Mutating a minibinder against an MmcQ/YjbR family protein

Our target was an MmcQ/YjbR family DNA-binding protein from Hyphomicrobiales, with this sequence: MTPEDVRRIALELPAATEKSHFGKPDFRVRDRVFATLPEDGNAVVKLTRDQQEMMCAAEPAVFRPVDGGWGKQGWTLVMLAVADEKTLRSVLVTVWRNTAPATLRKAFDLAGGGNRIDVGQRN

We started from this 88-residue helical minibinder: MSEEERLIEQARRIYEALGANDWDRLARLIRRKLRENPGRRYTPEQVLGAAYYAYAKRFGGGPVAERRAERFWRRVRRVSRRLRRARR

A model of the two together, with the target as the first chain:
Amino acid sequence: MTPEDVRRIALELPAATEKSHFGKPDFRVRDRVFATLPEDGNAVVKLTRDQQEMMCAAEPAVFRPVDGGWGKQGWTLVMLAVADEKTLRSVLVTVWRNTAPATLRKAFDLAGGGNRIDVGQRN
Amino acid sequence: MSEEERLIEQARRIYEALGANDWDRLARLIRRKLRENPGRRYTPEQVLGAAYYAYAKRFGGGPVAERRAERFWRRVRRVSRRLRRARR
């Protein structure tokens, strides 16, 4: 994957916007950052500590904590050269969900969250 | 017993303490994860979480499957912490 793939996928998410600050793109929902594009051709995403530990253990070639205090807050490097599209879409939805207001998150989930599966509801 | 077999047995003990009953499937996924990441060291908790996460992505995918994997991960950590405390 590439930084352009990150931009494409992130901006498909409800109310997602891009800002550029000193030449570094970031992606926000309601003005809160959930992902950034550093100059190294990778992405950085804001995971919870539990998500970070789980995903870094599961896919260590793809996910690594950012060095220092930011990494301890859940900021996680995504190695785009080895990440596939399913993985990138999934992590971007995850960090968007961590950051989005509950009303947007609930609406996204009701629309299938990118998976338009009708779960049979019975009265 | 090899280090791999000890790791898998420790992971089994945690998984059984969760009240789960489908160990054979999870054991196969754990062995696959270890083959895919030679030389990487895992704790029993990490290898359980990694295997379950890989399963959730392969057969469900998407945000719902990841939330199930995250809930599983939290249960594993809680149970493992309790098991370590009980041994003191």
């Amino acid at each position: 994957m590439t930084p352009e793939d990150v931009r494409r996928i992130a901006l498909e998410l409800p109310a997602a916007t891009e800002k550029s600050h000193f030449g570094k793109p970031d992606f926000r929902v309601r003005d809160r950052v959930f992902a950034t594009l550093p100059e190294d051709g990778n992405a950085v995403v804001k995971l919870t500590r539990d998500q970070q530990e789980m995903m870094c253990a599961a896919e260590p070639a793809v996910f690594r904590p950012v060095d220092g205090g930011w990494g301890k807050q859940g900021w996680t490097l995504v190695m785009l050269a080895v990440a596939d599209e399913k993985t990138l879409r999934s992590v971007l939805v995850t960090v968007w969900r961590n950051t989005a207001p509950a009303t947007l998150r609930k609406a996204f989930d009701l629309a299938g969250g990118g998976n338009r599966i009708d779960v049979g509801q019975r009265n | 017993m090899s280090e791999e077999e000890r790791l898998i047995e420790q992971a089994r003990r945690i998984y059984e303490a969760l009240g789960a009953n489908d160990w054979d499937r999870l054991a196969r996924l754990i062995r696959r994860k270890l083959r895919e990441n030679p030389g990487r060291r895992y704790t029993p908790e990490q290898v359980l979480g990694a295997a379950y996460y890989a399963y959730a992505k392969r057969f469900g995918g998407g945000p719902v499957a990841e939330r199930r994997a995250e809930r599983f991960w939290r249960r594993v950590r809680r149970v493992s912490r309790r098991l370590r405390r009980a041994r003191r």

The site lay mainly on two helical stretches of the target. One ran from D50 to A58, with the greasy M54 and M55 in the middle and a loop carrying E59 and P60 just beyond. The other ran from K86 to R97. The binder met them chiefly with its third and fourth helices.

All structures here were computed, and every effect on binding is a model's judgment of the interface, not a measurement. Each mutant was made from the running best binder.

We began with E66→I, in helix 4, and the predicted complex seemed far more tightly bound. The glutamate had hydrogen-bonded to the target's S90 and T94. Isoleucine gave up those bonds but lay against both residues and reached the target's M55. Probably this spot beside a methionine suited a hydrocarbon better than a partly buried charge. This mutant became the running best.

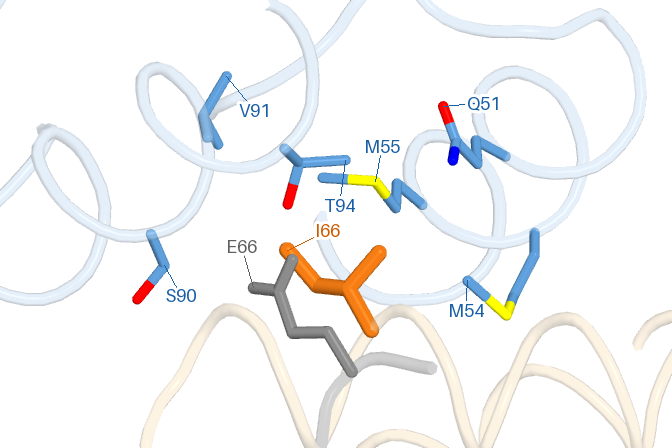
E66→I near the target's M54, M55, S90 and T94, with the old side chain gray, the new one orange and target residues blue. Only one of the repeated predictions is pictured each time, with dashes for its possible hydrogen bonds; a bond that most other predictions lack is treated as absent in the text.

Next came P63→H, I66→E, R68→L and E70→R, which presumably left the binder far inferior to the running best in predicted binding. The model could no longer place it reliably. Undoing the isoleucine was an obvious suspect, but the binder's E70 had also been hydrogen-bonding to the target's T48 and Q51, so we couldn't assign blame.

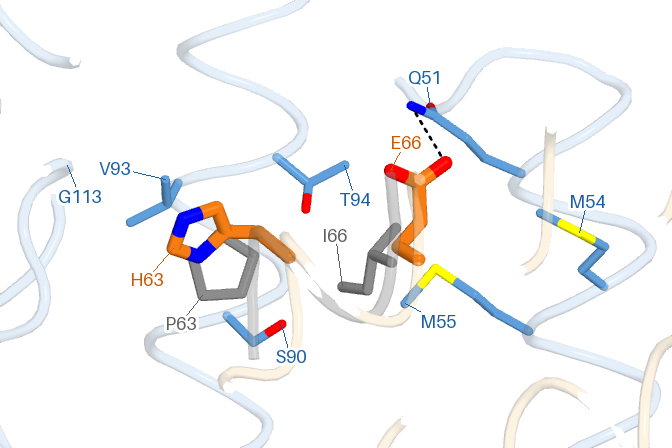
I66→E and P63→H, with the target's M55, S90, V93 and T94.

With G49→K, in helix 3, binding was expected to fall sharply. The glycine had only grazed the target's M54, and the mutant had no dependable docking position. Perhaps the helix passed too close there to accommodate a long, charged side chain.

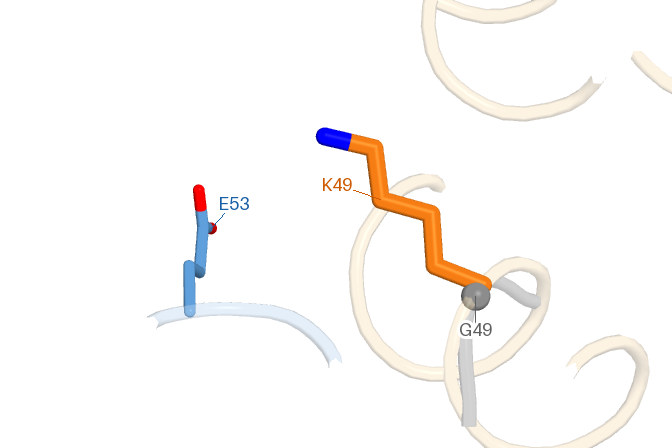
G49→K beside the target's E53.

Our model estimated that K57→N, also in helix 3, diminished binding. The lysine had formed a salt bridge with the target's E59, whereas the short, neutral asparagine merely brushed the target's K86. Losing that reach or charge may have mattered in this setting.

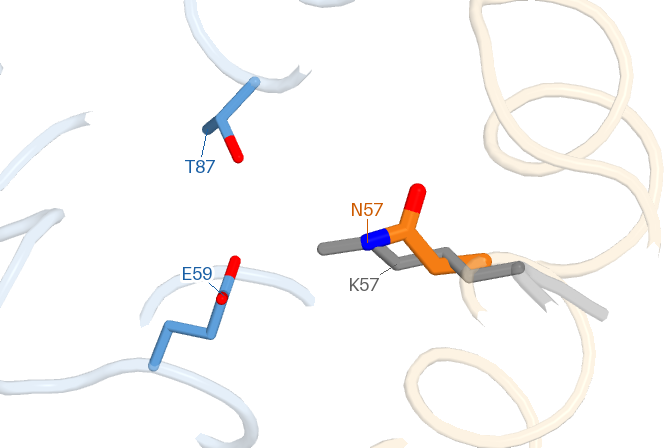
K57→N, with the target's E59 and T87.

With F59→Y, I66→P, R68→Y and E70→D, the modelled complex seemed much more loosely bound, and its arrangement became uncertain. The binder's F59 and R68 had made no lasting contact, but its I66 and E70 had. Proline can disrupt a helix, and aspartate has less reach than glutamate; either could have contributed.

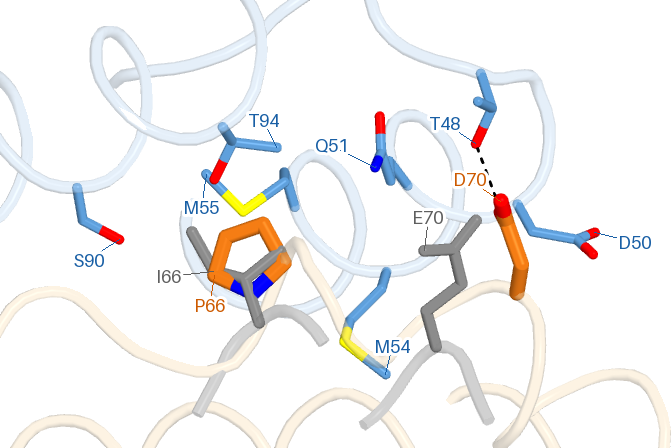
I66→P and E70→D, with the target's T48, Q51, M55, S90 and T94.

Y53→Q together with G61→F was predicted to make the binder far inferior to the running best. The tyrosine, in helix 3, had covered the target's M54, M55, A58 and E59, and glutamine hardly reached them. The new loop phenylalanine found the target's K86 and S90, while the binder's P63 slipped off the target's S90, and its I66 off the target's T94. Uncovering the methionines was a plausible cost, though neither mutation was tried alone.

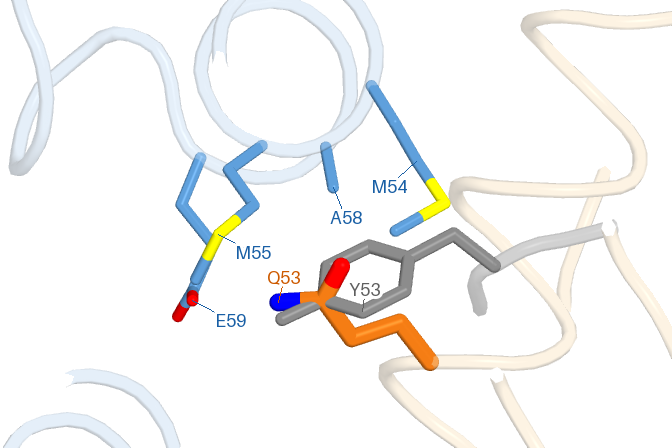
Y53→Q, with the target's M54, M55, A58 and E59.

For R67→K with E70→R, binding was expected to drop steeply. Both positions in helix 4 had sat near like charges, 67 by the target's R97 and 70 by its D50. You might expect a positive charge at 70 to help, yet no trustworthy complex emerged. Losing the glutamate's hydrogen bonds may have outweighed any attraction.

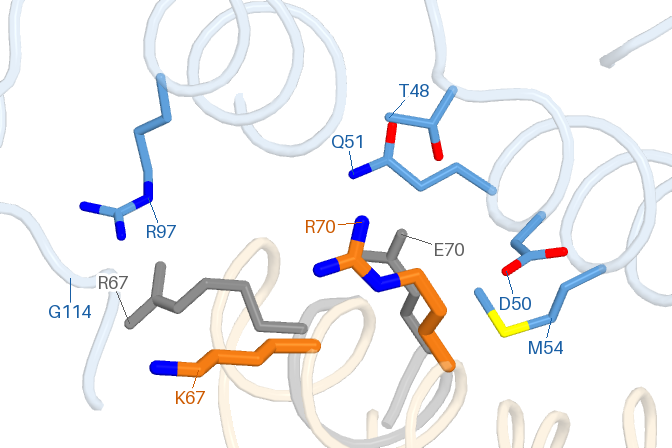
E70→R and R67→K, with the target's T48, D50, Q51 and R97.

The model estimated that R40→Y with I66→F boosted binding. In the loop before helix 3, arginine had rested on the target's P60; tyrosine covered the target's C56 and A57 too. Phenylalanine kept the isoleucine's partners and added the target's Q51 and M54. Elsewhere, the binder's Q46 gained a hydrogen bond to the target's E53, and its K57 a salt bridge to the target's D84. Both rings spread over more surface, so either might have helped. We carried both forward in the running best.

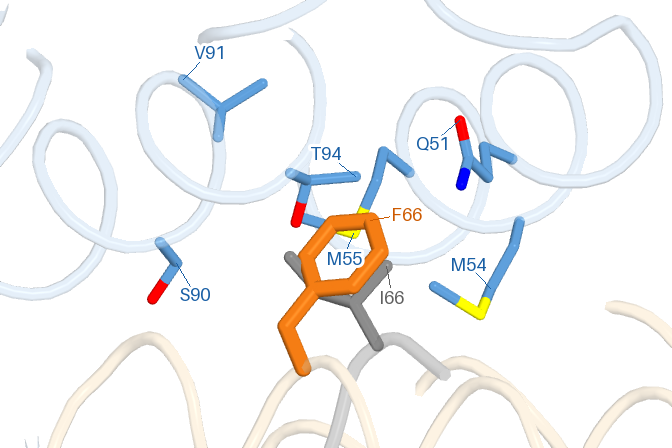
I66→F among the target's Q51, M54, M55, S90 and T94.

With Y42→L, Q46→W, A50→I and G62→F, the computed complex seemed far looser, with no convincing placement. The binder's Y42 had hydrogen-bonded to the backbone of the target's A57, which leucine's side chain cannot do. Its Q46 had bonded to the target's E53, its A50 had nestled against the target's A58, and the backbone of its G62 had bonded to the target's S90. Lost bonds and crowding were both plausible.

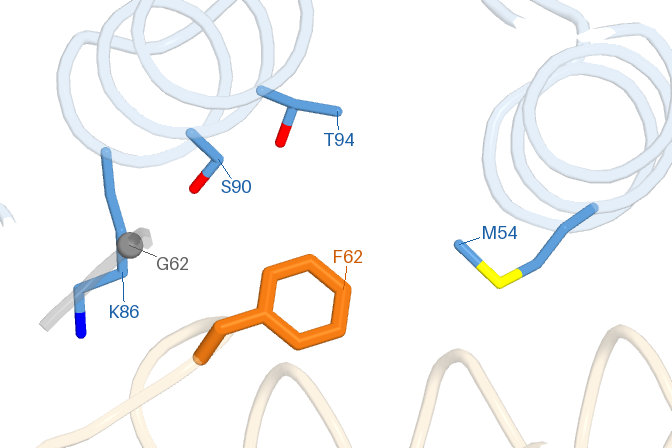
G62→F laid onto the earlier design's pose, near the target's K86, S90 and T94.

V64→E presumably left the binder on par with the running best in predicted binding. Valine, early in helix 4, had leaned on N115 in a target loop, and glutamate scarcely met it. That contact apparently mattered little. We kept valine for now.

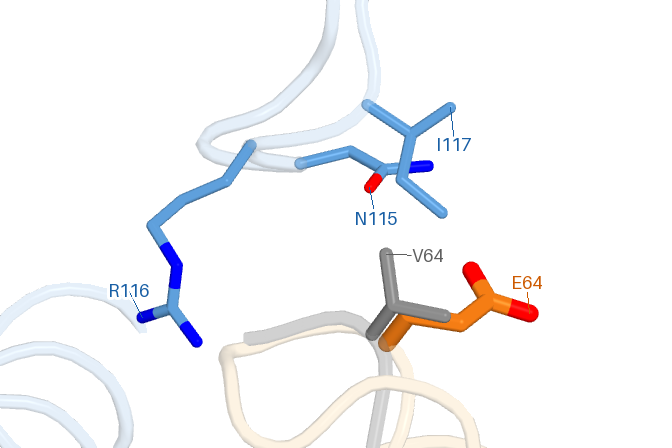
V64→E, with the target's N115, R116 and I117.

With P63→A, binding was expected to stay level. Proline had touched the target's S90 and V93, and alanine retained only V93. The ring seemed dispensable, but the running best stood.

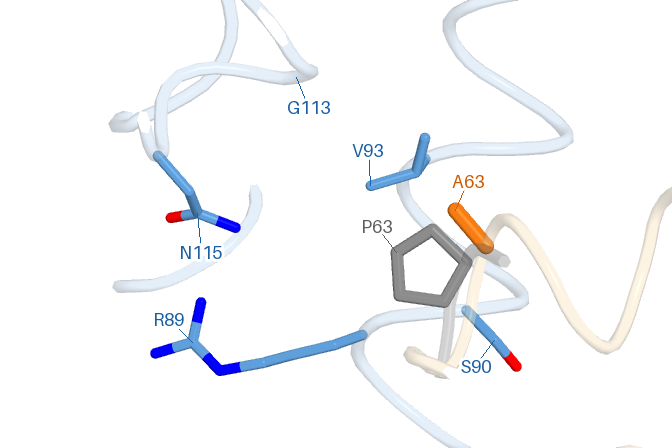
P63→A, with the target's S90 and V93.

Our model estimated that A50→P with G62→I greatly diminished binding, and it couldn't settle the binder on the target. Proline may have distorted helix 3 where it met the target's A58. Branched isoleucine may have strained the loop whose backbone had bonded to the target's S90.

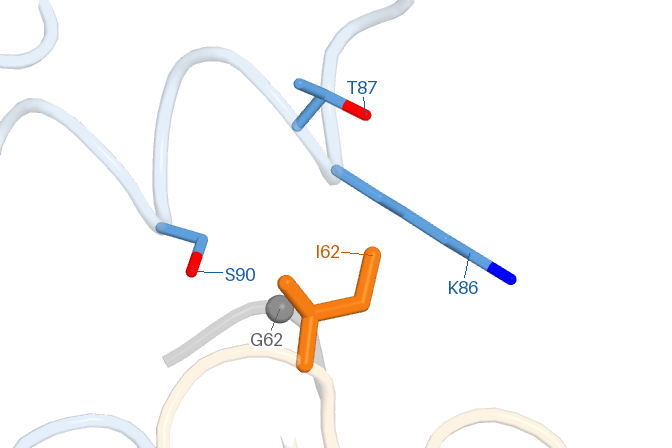
G62→I, with the target's K86, T87 and S90.

With A50→R and E70→L, the predicted complex seemed much more loosely bound. Arginine added hydrogen bonds to the backbone of the target's A57 and A58, but the binder's K33, N37 and Y40 lost their respective contacts with the target's A58, P60 and C56. Leucine lay against the target's D50, Q51 and M54 without the glutamate's bond to Q51. The arginine may have wedged its neighbors away; new hydrogen bonds can come at a price.

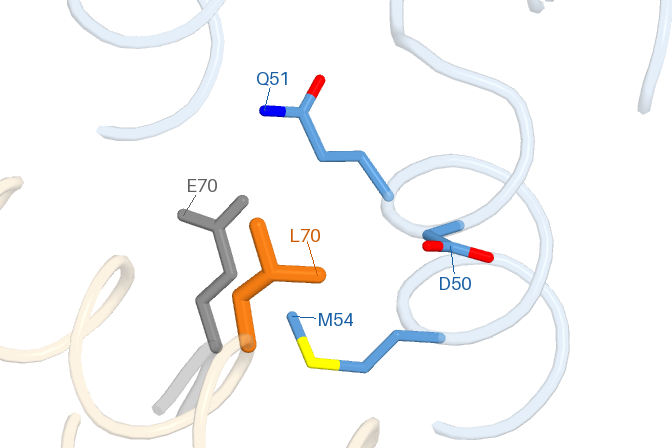
E70→L, with the target's D50, Q51 and M54.

R77→F was predicted to make the binder inferior to the running best. The arginine, farther along helix 4, had paired with the target's D50, while phenylalanine found no stable partner. This acidic edge seemed to want a positive charge.

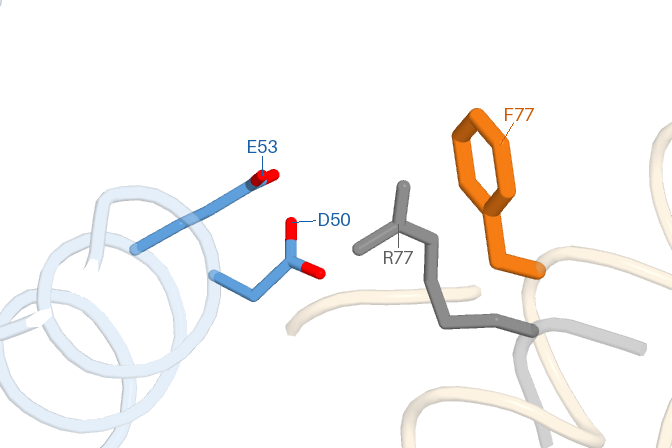
R77→F, with the target's D50 and E53.

For R68→K, binding was expected to match the running best. Neither side chain engaged the target consistently, which fitted the result. We kept arginine.

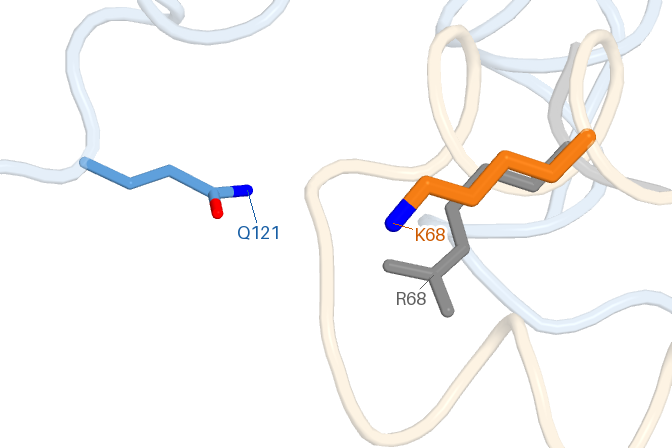
R68→K, with the target's Q121.

The model estimated that Y42→L with F66→D severely diminished binding, leaving the binder's position unresolved. The pair removed the tyrosine's bond to the backbone of the target's A57 and put an acid where a ring had covered the target's methionines. Either could have been costly.

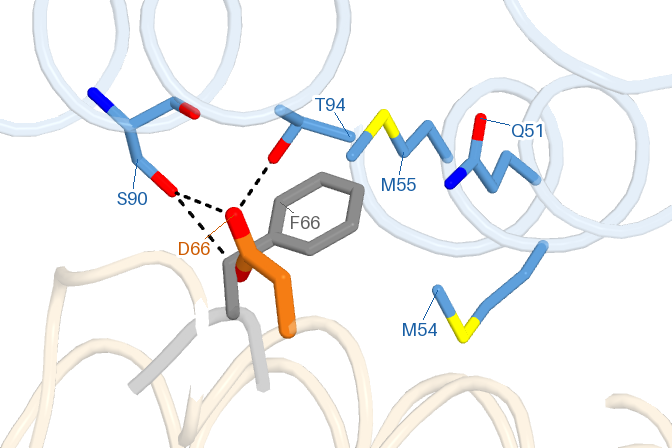
F66→D, with the target's Q51, M54, M55, S90 and T94.

With K33→L and W73→Y, the modelled complex seemed more loosely bound. In helix 2, leucine still touched the target's A58 but lacked the lysine's hydrogen bond to its backbone. In helix 4, tyrosine kept the tryptophan's contacts with the target's E53 and M54, reached its D50 and bonded to its E53. Meanwhile the binder's Q46 lost its own bond to that glutamate, and its K57 lost the bridge to the target's D84. The losses presumably outweighed the gains.

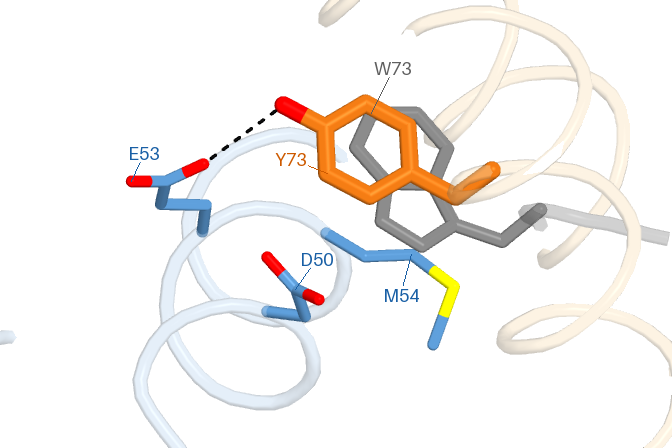
W73→Y, with the target's D50, E53 and M54.

Then came K57→Q, V64→E, W73→F and R77→K, which made the binder superior to the running best in predicted binding. Lysine at 77 paired with the target's E53 as well as its D50, and phenylalanine at 73 stayed against the target's E53 and M54. Glutamate at 64, neutral in effect when tried alone, only skimmed the target's N115. Glutamine at 57 gave up the salt bridges to the target's E59 and D84, so those were evidently not essential. The extra pairing at 77 may have helped, but the contacts didn't fully explain the gain. All four mutations were kept.

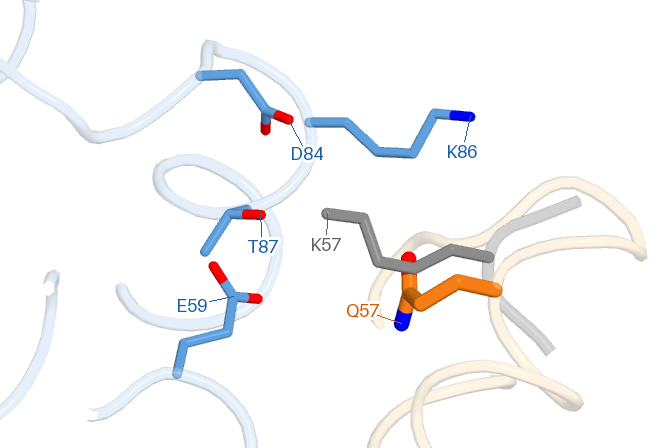
K57→Q, with the target's E59, D84, K86 and T87.

That mutant was the best overall, carrying R40→Y, K57→Q, V64→E, E66→F, W73→F and R77→K. It had a confidently modelled interface and was predicted to bind far better than the starting design. Its sequence was: MSEEERLIEQARRIYEALGANDWDRLARLIRRKLRENPGYRYTPEQVLGAAYYAYAQRFGGGPEAFRRAERFFRRVKRVSRRLRRARR

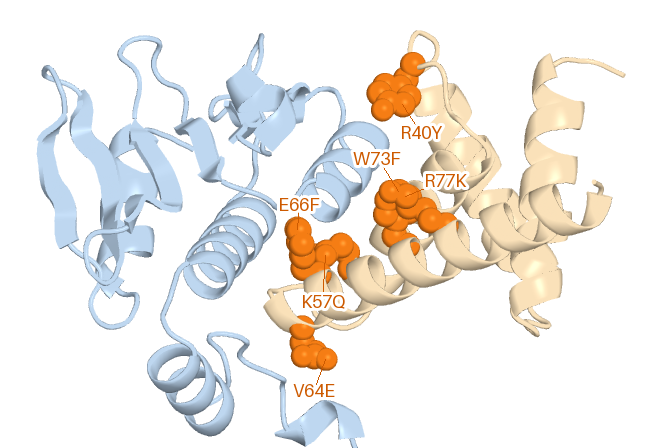
The whole final complex, with the target pale blue, the binder pale orange and side chains that differ from the start as orange spheres.

So what did this target want? Above all, the predictions favored a hydrophobic side chain at binder position 66, between the target's methionines and its S90 and T94. Isoleucine gave the only gain traced to a single mutation, and phenylalanine reached farther. Aromatic rings at binder positions 53 and 73 covered more of the methionine patch, and tyrosine at 40 lay over the target's C56, A57 and P60. At 77, the predictions favored a positive charge facing the target's D50 and E53.

They also favored keeping the binder's hydrogen-bonding K33, Y42, Q46 and E70 and its small G49, A50 and G62, though of these only G49 was changed alone. Binder positions 63, 64 and 68 tolerated the single swaps we tried, while 57 was ambiguous: asparagine fared worse alone, but glutamine appeared in the best design. The things to avoid, by these predictions, were an acid at 66, an uncharged ring at 77 and, probably, bulk where the binder ran close to the target or proline inside its contacting helices.